# Tuning a helical minibinder against a SnoaL-like protein

Our target is a SnoaL-like protein from Nocardiopsis. Its site combines a helical stretch rich in positive charge with neighbouring strands and loops that mix polar and nonpolar side chains. All structures and binding outcomes here come from computational prediction, and none has been measured.

The target sequence: MTTTAESLHLYLTRYPKEMVSAAEDPEAVVDRYFTPDYMFLSDGVAQDRRRLLAHARAVRRKAPETDLEVQETVVEGRRVSARYTVRATINGRRMDTEIYMFGEMADDGRLSRLDQITRVLKRPTE

The starting binder, 63 residues long: GESEEEEDERLEELYDKAFEILEELVERLERRSRRNGEEDEDVEYVLKYFNYDFMDFLVDYLE

The predicted pose of the binder on its target:
């Protein structure tokens, strides 16, 4: 049995990498982390299943390398929040994105609600 | 009508086009910055839009 905090940590550290990996179909990844009727707002735009899958498929063709870093989490009951960073290299370009999220986990550890804002971090000046 | 599979493929192609537009814009701005010998703040500004909200905006615009 996985606690809400453990489920949140798995989402933050594994979902972004699994979603862009060629190892399995993105449908399986979405179903592992989100409930069937999930609601996901990213920067105010709804990420329904079709868009999430289409976006993932397009990203996968760029063969990105990703790494995750979790800065902060808060869990109270099924309500979760986090600040974390997705560090990616796409076509040789480094792109680090900081994400602030609020969500709700279902009893089975999948996200039923997710509302996030994102910020691309400035690359170091040389 | 378009089948469900055809709609999925078209949406995926729109995300591909959106990525290409952003990548080309960034490359063009970077080349201009190197030519001028300046750090290009426009590149940093555009890079913040390699996220879900602007990609979805471009997809909606291209649709």
């Amino acid at each position: 049995m996985t606690t809400t905090a453990e489920s949140l940590h798995l989402y933050l550290t594994r979902y972004p990498k699994e979603m862009v990996s060629a190892a399995e179909d993105p449908e399986a990844v979405v179903d592992r982390y989100f409930t069937p009727d999930y609601m996901f707002l990213s920067d105010g735009v709804a990420q329904d299943r079709r868009r999430l899958l289409a976006h993932a498929r397009a990203v996968r063709r760029k063969a990105p390398e990703t790494d995750l870093e979790v800065q902060e989490t808060v869990v109270e009951g099924r309500r979760v929040s986090a600040r974390y960073t997705v560090r990616a290299t796409i076509n040789g370009r480094r792109m680090d994105t900081e994400i602030y999220m609020f969500g709700e986990m279902a009893d089975d550890g999948r996200l039923s609600r997710l509302d996030q804002i994102t910020r691309v971090l400035k690359r170091p000046t040389e | 009508g378009e089948s469900e599979e055809e709609e999925d493929e078209r949406l995926e192609e729109l995300y591909d086009k959106a990525f290409e537009i952003l990548e080309e814009l960034v490359e063009r701005l970077e080349r201009r910055s190197r030519r001028n010998g300046e750090e290009d703040e426009d590149v940093e500004y555009v890079l913040k839009y390699f996220n879900y909200d602007f990609m979805d905006f471009l997809v909606d615009y291209l649709e």

At the start, the binder's first helix runs along the target from R50 to K62 and on toward N91 and R93. Its second helix meets target M95, V120 and K122, and its third lies beside target S42, D43, V45 and Q47. Each round makes one substitution in the best binder so far, which we call the parent.

## 1. D53G

Good or bad for binding: D53G, in the binder's third helix? Good, and the predicted gain is large.

The aspartate lies against target D43 and V45, putting negative charge beside negative charge. Glycine has no side chain and only grazes target S42, V45 and Q47. New contacts appear nearby: binder Y52 meets target F40, binder F54 meets target D43, and binder F57 meets target V45. Removing both charge and bulk probably lets the helix settle more comfortably. We carry D53G forward.

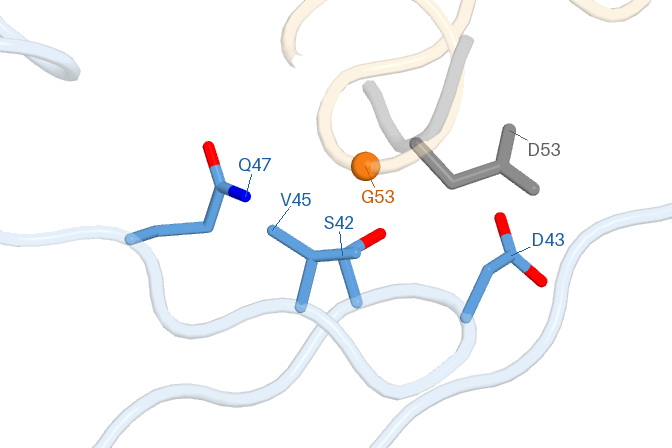
D53G beside target S42, D43, V45 and Q47, with the old side chain in gray, the new residue in orange and target residues in blue. In every panel, a dashed line is a polar contact in that particular model; some don't hold up in repeat predictions, and the text doesn't count them.

## 2. Y52I

Is Y52I, next door in the third helix, an upgrade over the parent? Yes, it is a predicted upgrade.

Tyrosine reaches target F40, Q47, L52 and H55, whereas isoleucine retains just Q47 and H55. The design improves while giving up contacts, so these alone do not explain it. Perhaps a compact, branched side chain fits more easily than a large ring. Y52I joins D53G in the parent.

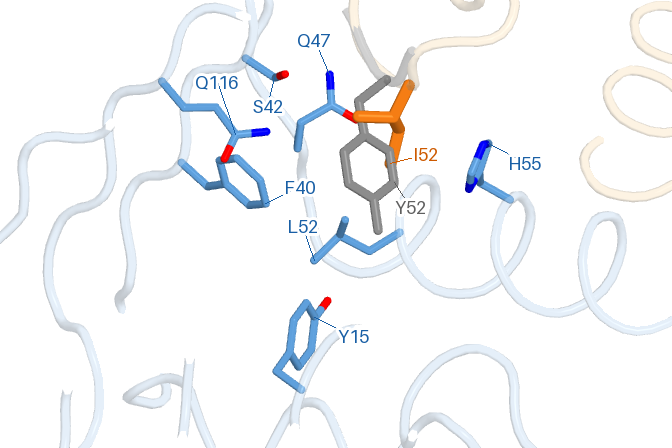
Y52I among target residues including F40, Q47, L52 and H55.

## 3. E12M

Does E12M, in the first helix, bring stronger binding than the parent's? No, predicted binding weakens.

Glutamate rests against target R57 and R61 and forms a salt bridge with R61. Methionine touches these too, adding target A54 and A58, but has no charge to offer. Other contacts shift in both directions, and binder N51 loses its hydrogen bond to target T118. Extra nonpolar contact seems a poor exchange for an acid between arginines, and we keep E12.

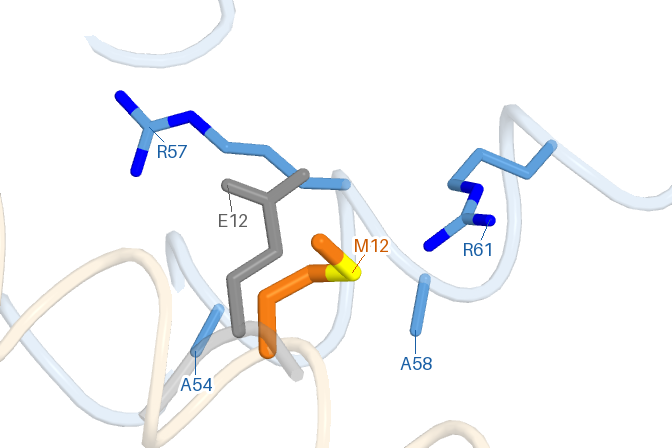
E12M with target A54, R57, A58 and R61.

## 4. N51K

Does N51K, in the loop between the second and third helices, impair binding? Yes, predicted binding is severely impaired.

Asparagine sits against target T118 and hydrogen-bonds to it. Lysine leaves that partner and touches target D43 instead, without forming a salt bridge. Binder L47, F54 and F57 also lose their respective contacts with target V120, D43 and V45. The amide appears to anchor the loop and the helices on either side, a job the long, charged lysine does not take over. N51 stays.

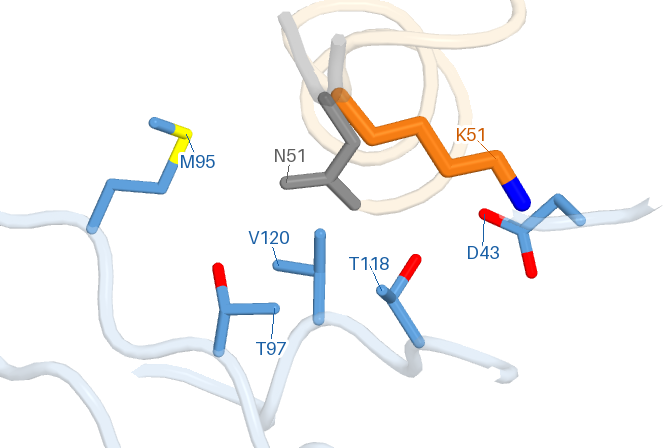
N51K near target D43, M95, T97, T118 and V120.

## 5. D8N

Is D8N, early in the first helix, good or bad for binding? Bad, according to the prediction.

Asparagine is nearly the same shape as aspartate, so this is mostly a test of charge. The salt bridge with target R50 becomes a hydrogen bond from a neutral side chain. Binder Y15 gains a hydrogen bond to target R51, but that apparently cannot repay the lost attraction. The parent keeps D8.

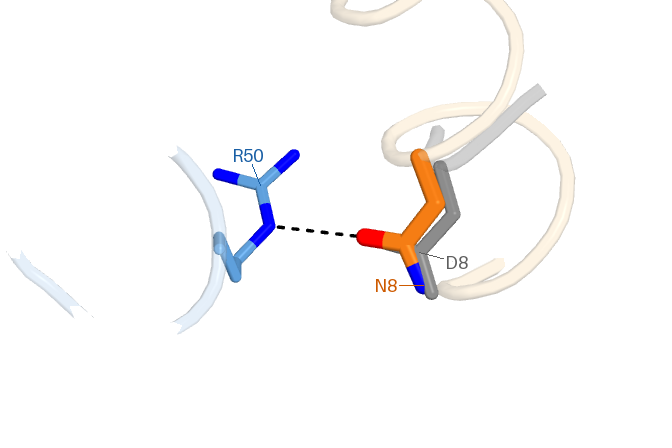
D8N beside target R50.

## 6. E23K

Is E23K, farther along the first helix, an upgrade for binding? No, it is a steep predicted downgrade.

Glutamate lies against target N91, while lysine only brushes N91 and R93. Some contacts form elsewhere, but binder L11 loses target R51, and binder F19 loses target H55 and A58. With target K62 and R93 nearby, a positive charge is probably unwelcome and may shift the helix. We keep E23.

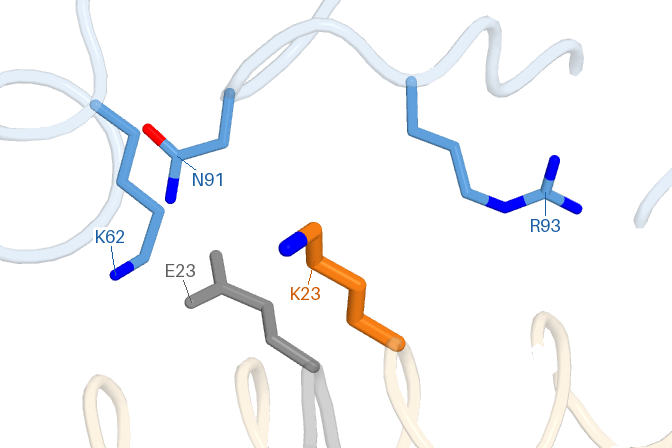
E23K with target K62, N91 and R93.

## 7. G53P

Does G53P strengthen binding relative to the parent? No, modelled binding becomes far weaker.

Where glycine skims the surface, proline presses against target S42, D43 and V45. Despite gains elsewhere, binder F54 and F57 lose the contacts with target D43 and V45 that arrived with glycine. Proline is uncharged, so avoiding repulsion is evidently not enough. This position seems to need very little bulk, and proline's rigid backbone may add to the cost. G53 remains.

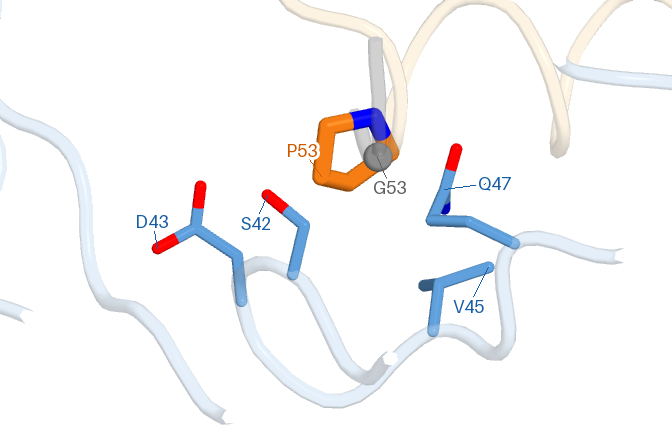
G53P beside target S42, D43, V45 and Q47.

## 8. N51Q

Does N51Q impair binding to the target? No, predicted binding is left intact.

Glutamine exchanges asparagine's hydrogen bond to target T118 for a bond to T97, and lies against target T97, T118 and V120. Unlike lysine, it keeps the binder's loop attached to these strands, which suggests that a neutral amide matters more than its exact length. With no gain to collect, we retain N51.

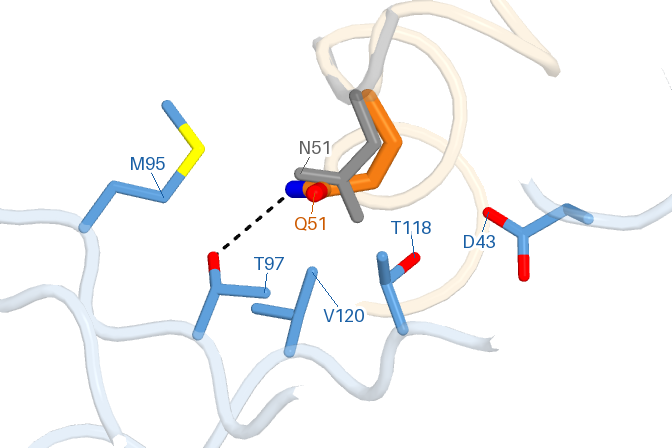
N51Q near target D43, M95, T97, T118 and V120.

## 9. D56S

Good or bad for binding: D56S, in the third helix? Good, the prediction says.

Aspartate touches target V45, hydrogen-bonds to target Q47 and forms a salt bridge with target R51. Serine keeps the hydrogen bond and still touches R51, but gives up the bridge and V45. Binder F19 also leaves target H55, and binder F57 eases off V45. Those losses hardly explain an improvement, though a smaller polar side chain may suit this close approach. D56S becomes part of the parent.

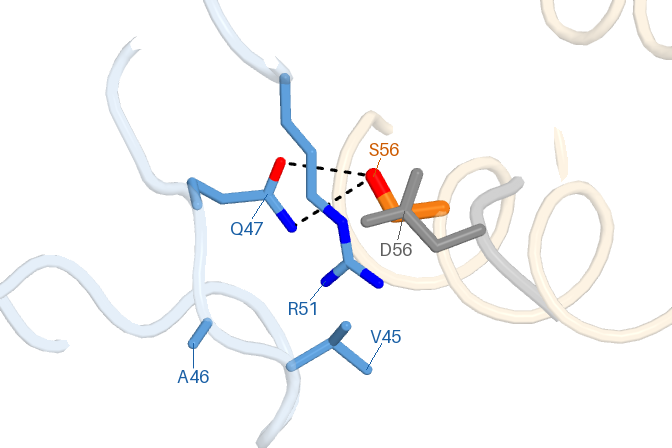
D56S with target V45, A46, Q47 and R51.

## 10. E44D

Is E44D, in the second helix, an upgrade over the new parent? No, it is predicted to be a sideways move.

Glutamate rests against target K122, and the shorter aspartate forms a salt bridge with it. A charge pair with a lysine on a loop may be worth little if water competes for both partners. E44 stays.

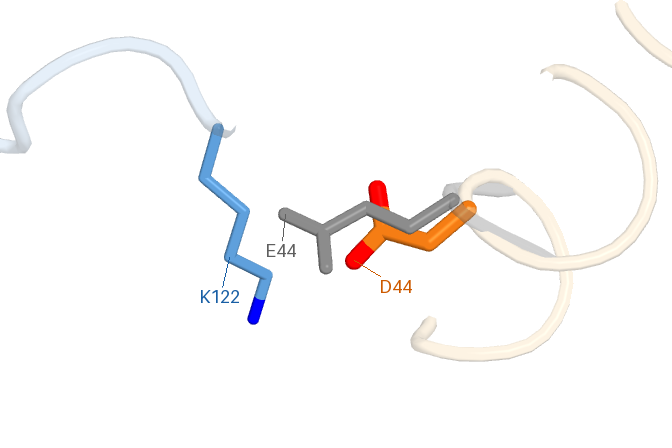
E44D beside target K122.

## 11. V26A

Does V26A, in the first helix, make binding stronger? No, computed binding matches the parent's.

Valine touches target R93, and alanine still does. The branches of valine therefore seem to add little against this arginine, but trimming them brings no advantage. We keep V26.

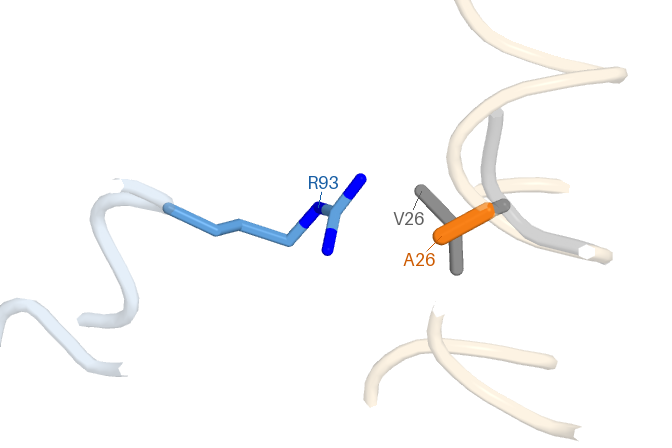
V26A beside target R93.

## 12. K48S

Does K48S, in the second helix, impair binding? Yes, and the predicted loss is large.

Lysine makes only glancing contact with target V120, and serine actually sits more closely against it. The losses are elsewhere: binder L11 parts from target R51, and binder N51 loses a hydrogen bond to target T97 that it makes in this parent. The local contact does not explain the result. Serine favors helices less than lysine does, so it may unsettle the approach to the loop. K48 is retained.

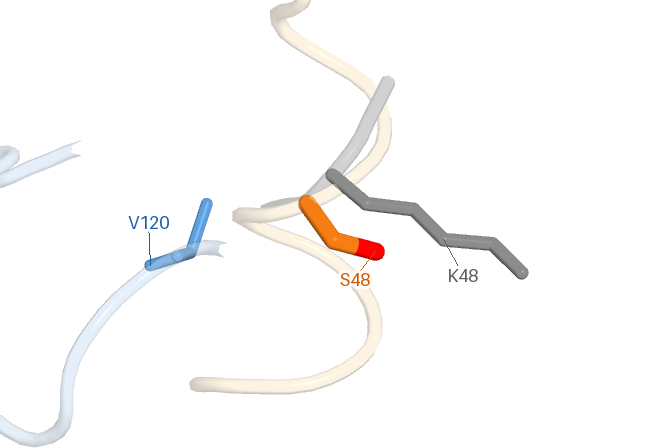
K48S beside target V120.

## 13. F54Y

Is F54Y, in the third helix, good or bad for binding? Neither, as predicted.

Both rings lie against target D43. Tyrosine adds a hydroxyl group, but it makes no hydrogen bond to the target and seems simply to be accommodated. The parent keeps F54.

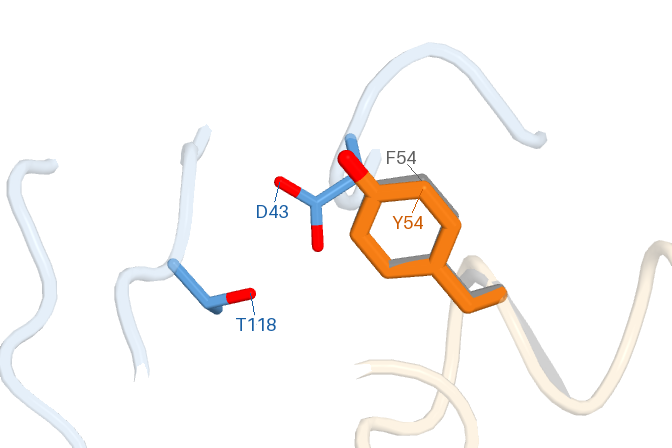
F54Y with target D43 and T118.

## 14. F57Y

Is F57Y, a helical turn farther on, an upgrade? No, predicted binding stays level.

In this parent the phenylalanine only grazes target V45, and tyrosine does the same. So slight a contact probably gives the hydroxyl little chance to matter. F57 remains.

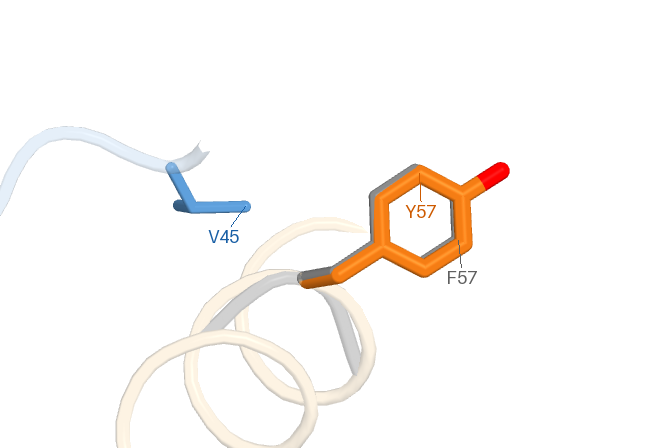
F57Y beside target V45.

## 15. D16V

Does D16V, in the middle of the first helix, bring stronger binding? No, modelled binding is about the same.

Aspartate forms a salt bridge with target R61. Valine replaces it with nonpolar contact to target A58 and R61, while binder E12 lies less snugly against R61. The exchange appears to balance, so an acid is more dispensable here than at binder positions 8 and 12. We keep D16.

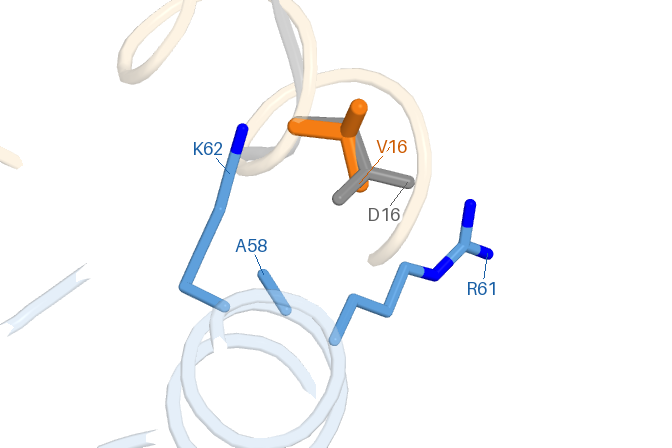
D16V with target A58, R61 and K62.

## 16. D16M

Does D16M impair binding? No, predicted binding holds steady.

Methionine also gives up the salt bridge, stretching across target A58, R61 and K62, and binder E12 again loses some contact with R61. Arginine and lysine have hydrocarbon stems, which may explain why this patch accepts nonpolar partners as readily as an acid. The parent is unchanged.

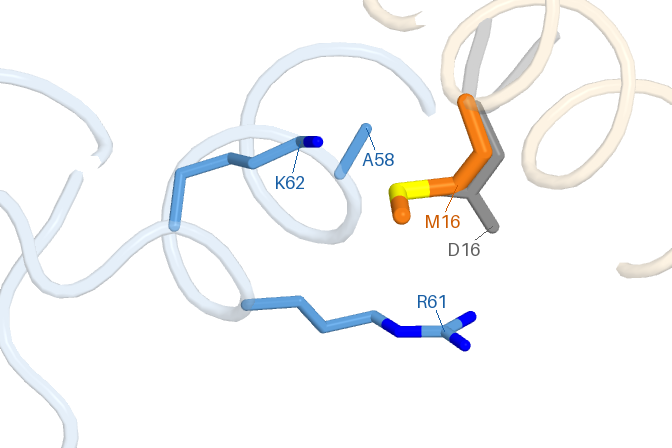
D16M with target A58, R61 and K62.

## 17. F19L

Good or bad for binding: F19L, in the first helix? Neither good nor bad in the prediction.

Leucine covers target A58, V59 and K62, just as phenylalanine does. Contacts added elsewhere, including binder M55 with target H55, yield no net gain. A nonpolar side chain seems to serve here whether or not it is aromatic. F19 stays.

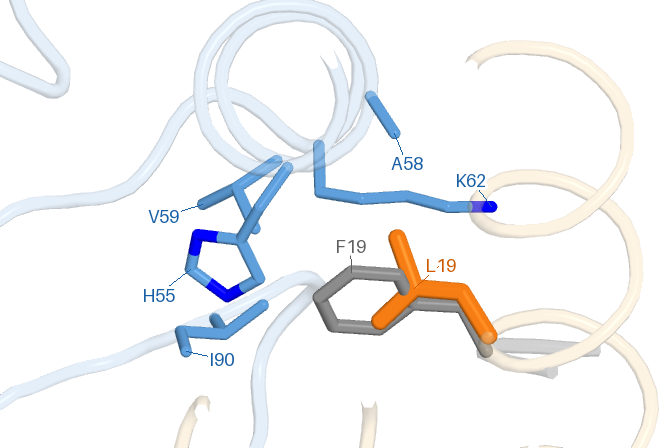
F19L among target H55, A58, V59, K62 and I90.

## 18. G53D

Is G53D an upgrade, now that binder positions 52 and 56 have changed? No, it is a large predicted downgrade.

The restored aspartate hydrogen-bonds to target S42 and presses against S42, D43 and V45, where glycine left room. It again puts its charge beside target D43, and binder N51 loses its hydrogen bond to target T97 and its close fit against T118. Binder L47 also leaves target V120. Bulk and repulsion probably outweigh the new hydrogen bonding, and we keep G53.

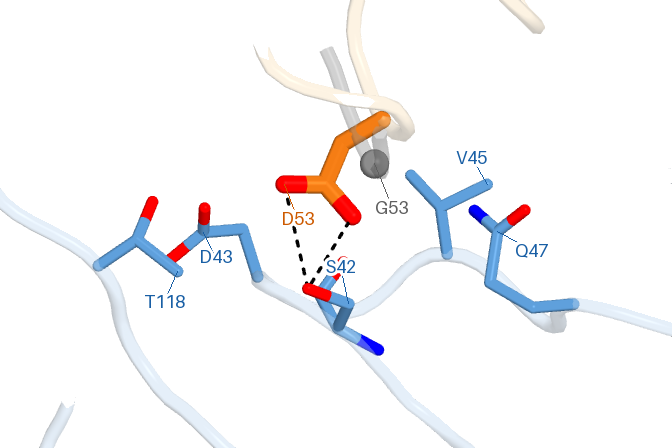
G53D near target S42, D43, V45, Q47 and T118.

## 19. E30D

Does E30D, late in the first helix, give stronger binding than the parent's? No, the two are predicted to bind about equally.

Either acid forms a salt bridge with target R93, so the shorter reach seems sufficient. A new bridge between binder E39 and target R123 brings no evident benefit. E30 is retained.

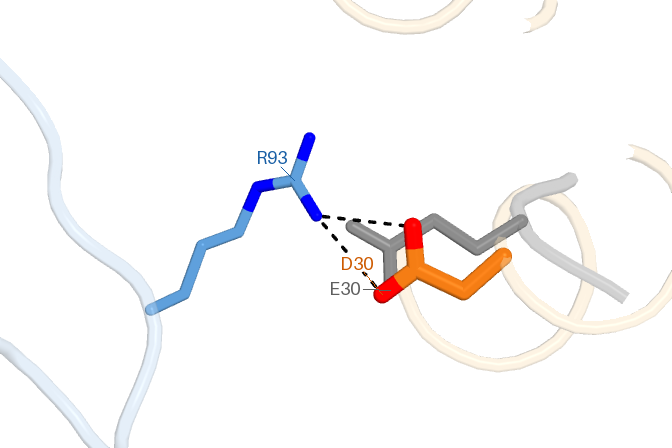
E30D beside target R93.

## What the target wants

The best design carries Y52I, D53G and D56S. It is predicted to bind far better than the start, and its interface is modelled with confidence.

Its sequence: GESEEEEDERLEELYDKAFEILEELVERLERRSRRNGEEDEDVEYVLKYFNIGFMSFLVDYLE

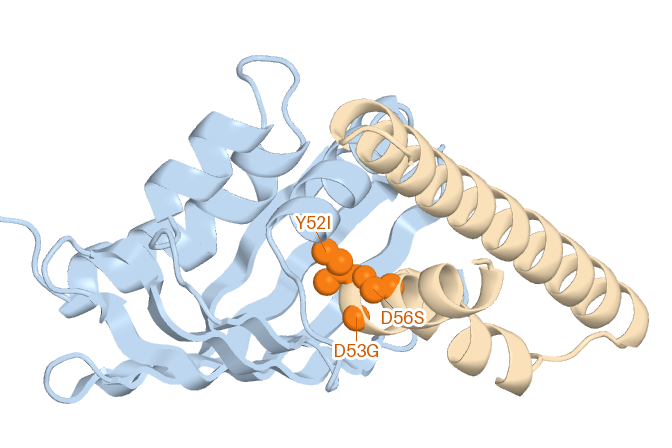
The whole final complex, with the target in pale blue, the binder in pale orange and the side chains that differ from the start as orange spheres.

Along the binder's first helix, the predictions favor acids facing the target's basic surface, particularly D8 at target R50, E12 at target R61, and E23 near target N91. Binder L11, Y15 and F19 supply packing against the target's helical stretch. Of these only F19 is varied here, and leucine serves equally well. Binder position 16 accepts aspartate, valine or methionine, position 26 accepts valine or alanine, and positions 30 and 44 take either acid.

Around the binder's loop and third helix, the predictions favor a neutral amide at 51 to hydrogen-bond with target T97 or T118, isoleucine over tyrosine at 52, glycine at 53, and a small polar serine at 56 that keeps the bond to target Q47. Binder positions 54 and 57 take phenylalanine or tyrosine.

The predictions argue against removing the binder's negative charge at 8 or 12, placing lysine at 23 or 51, and replacing K48 with serine. They also strongly disfavor aspartate and proline at 53. Beside target D43, the favored binder is the one that leaves room.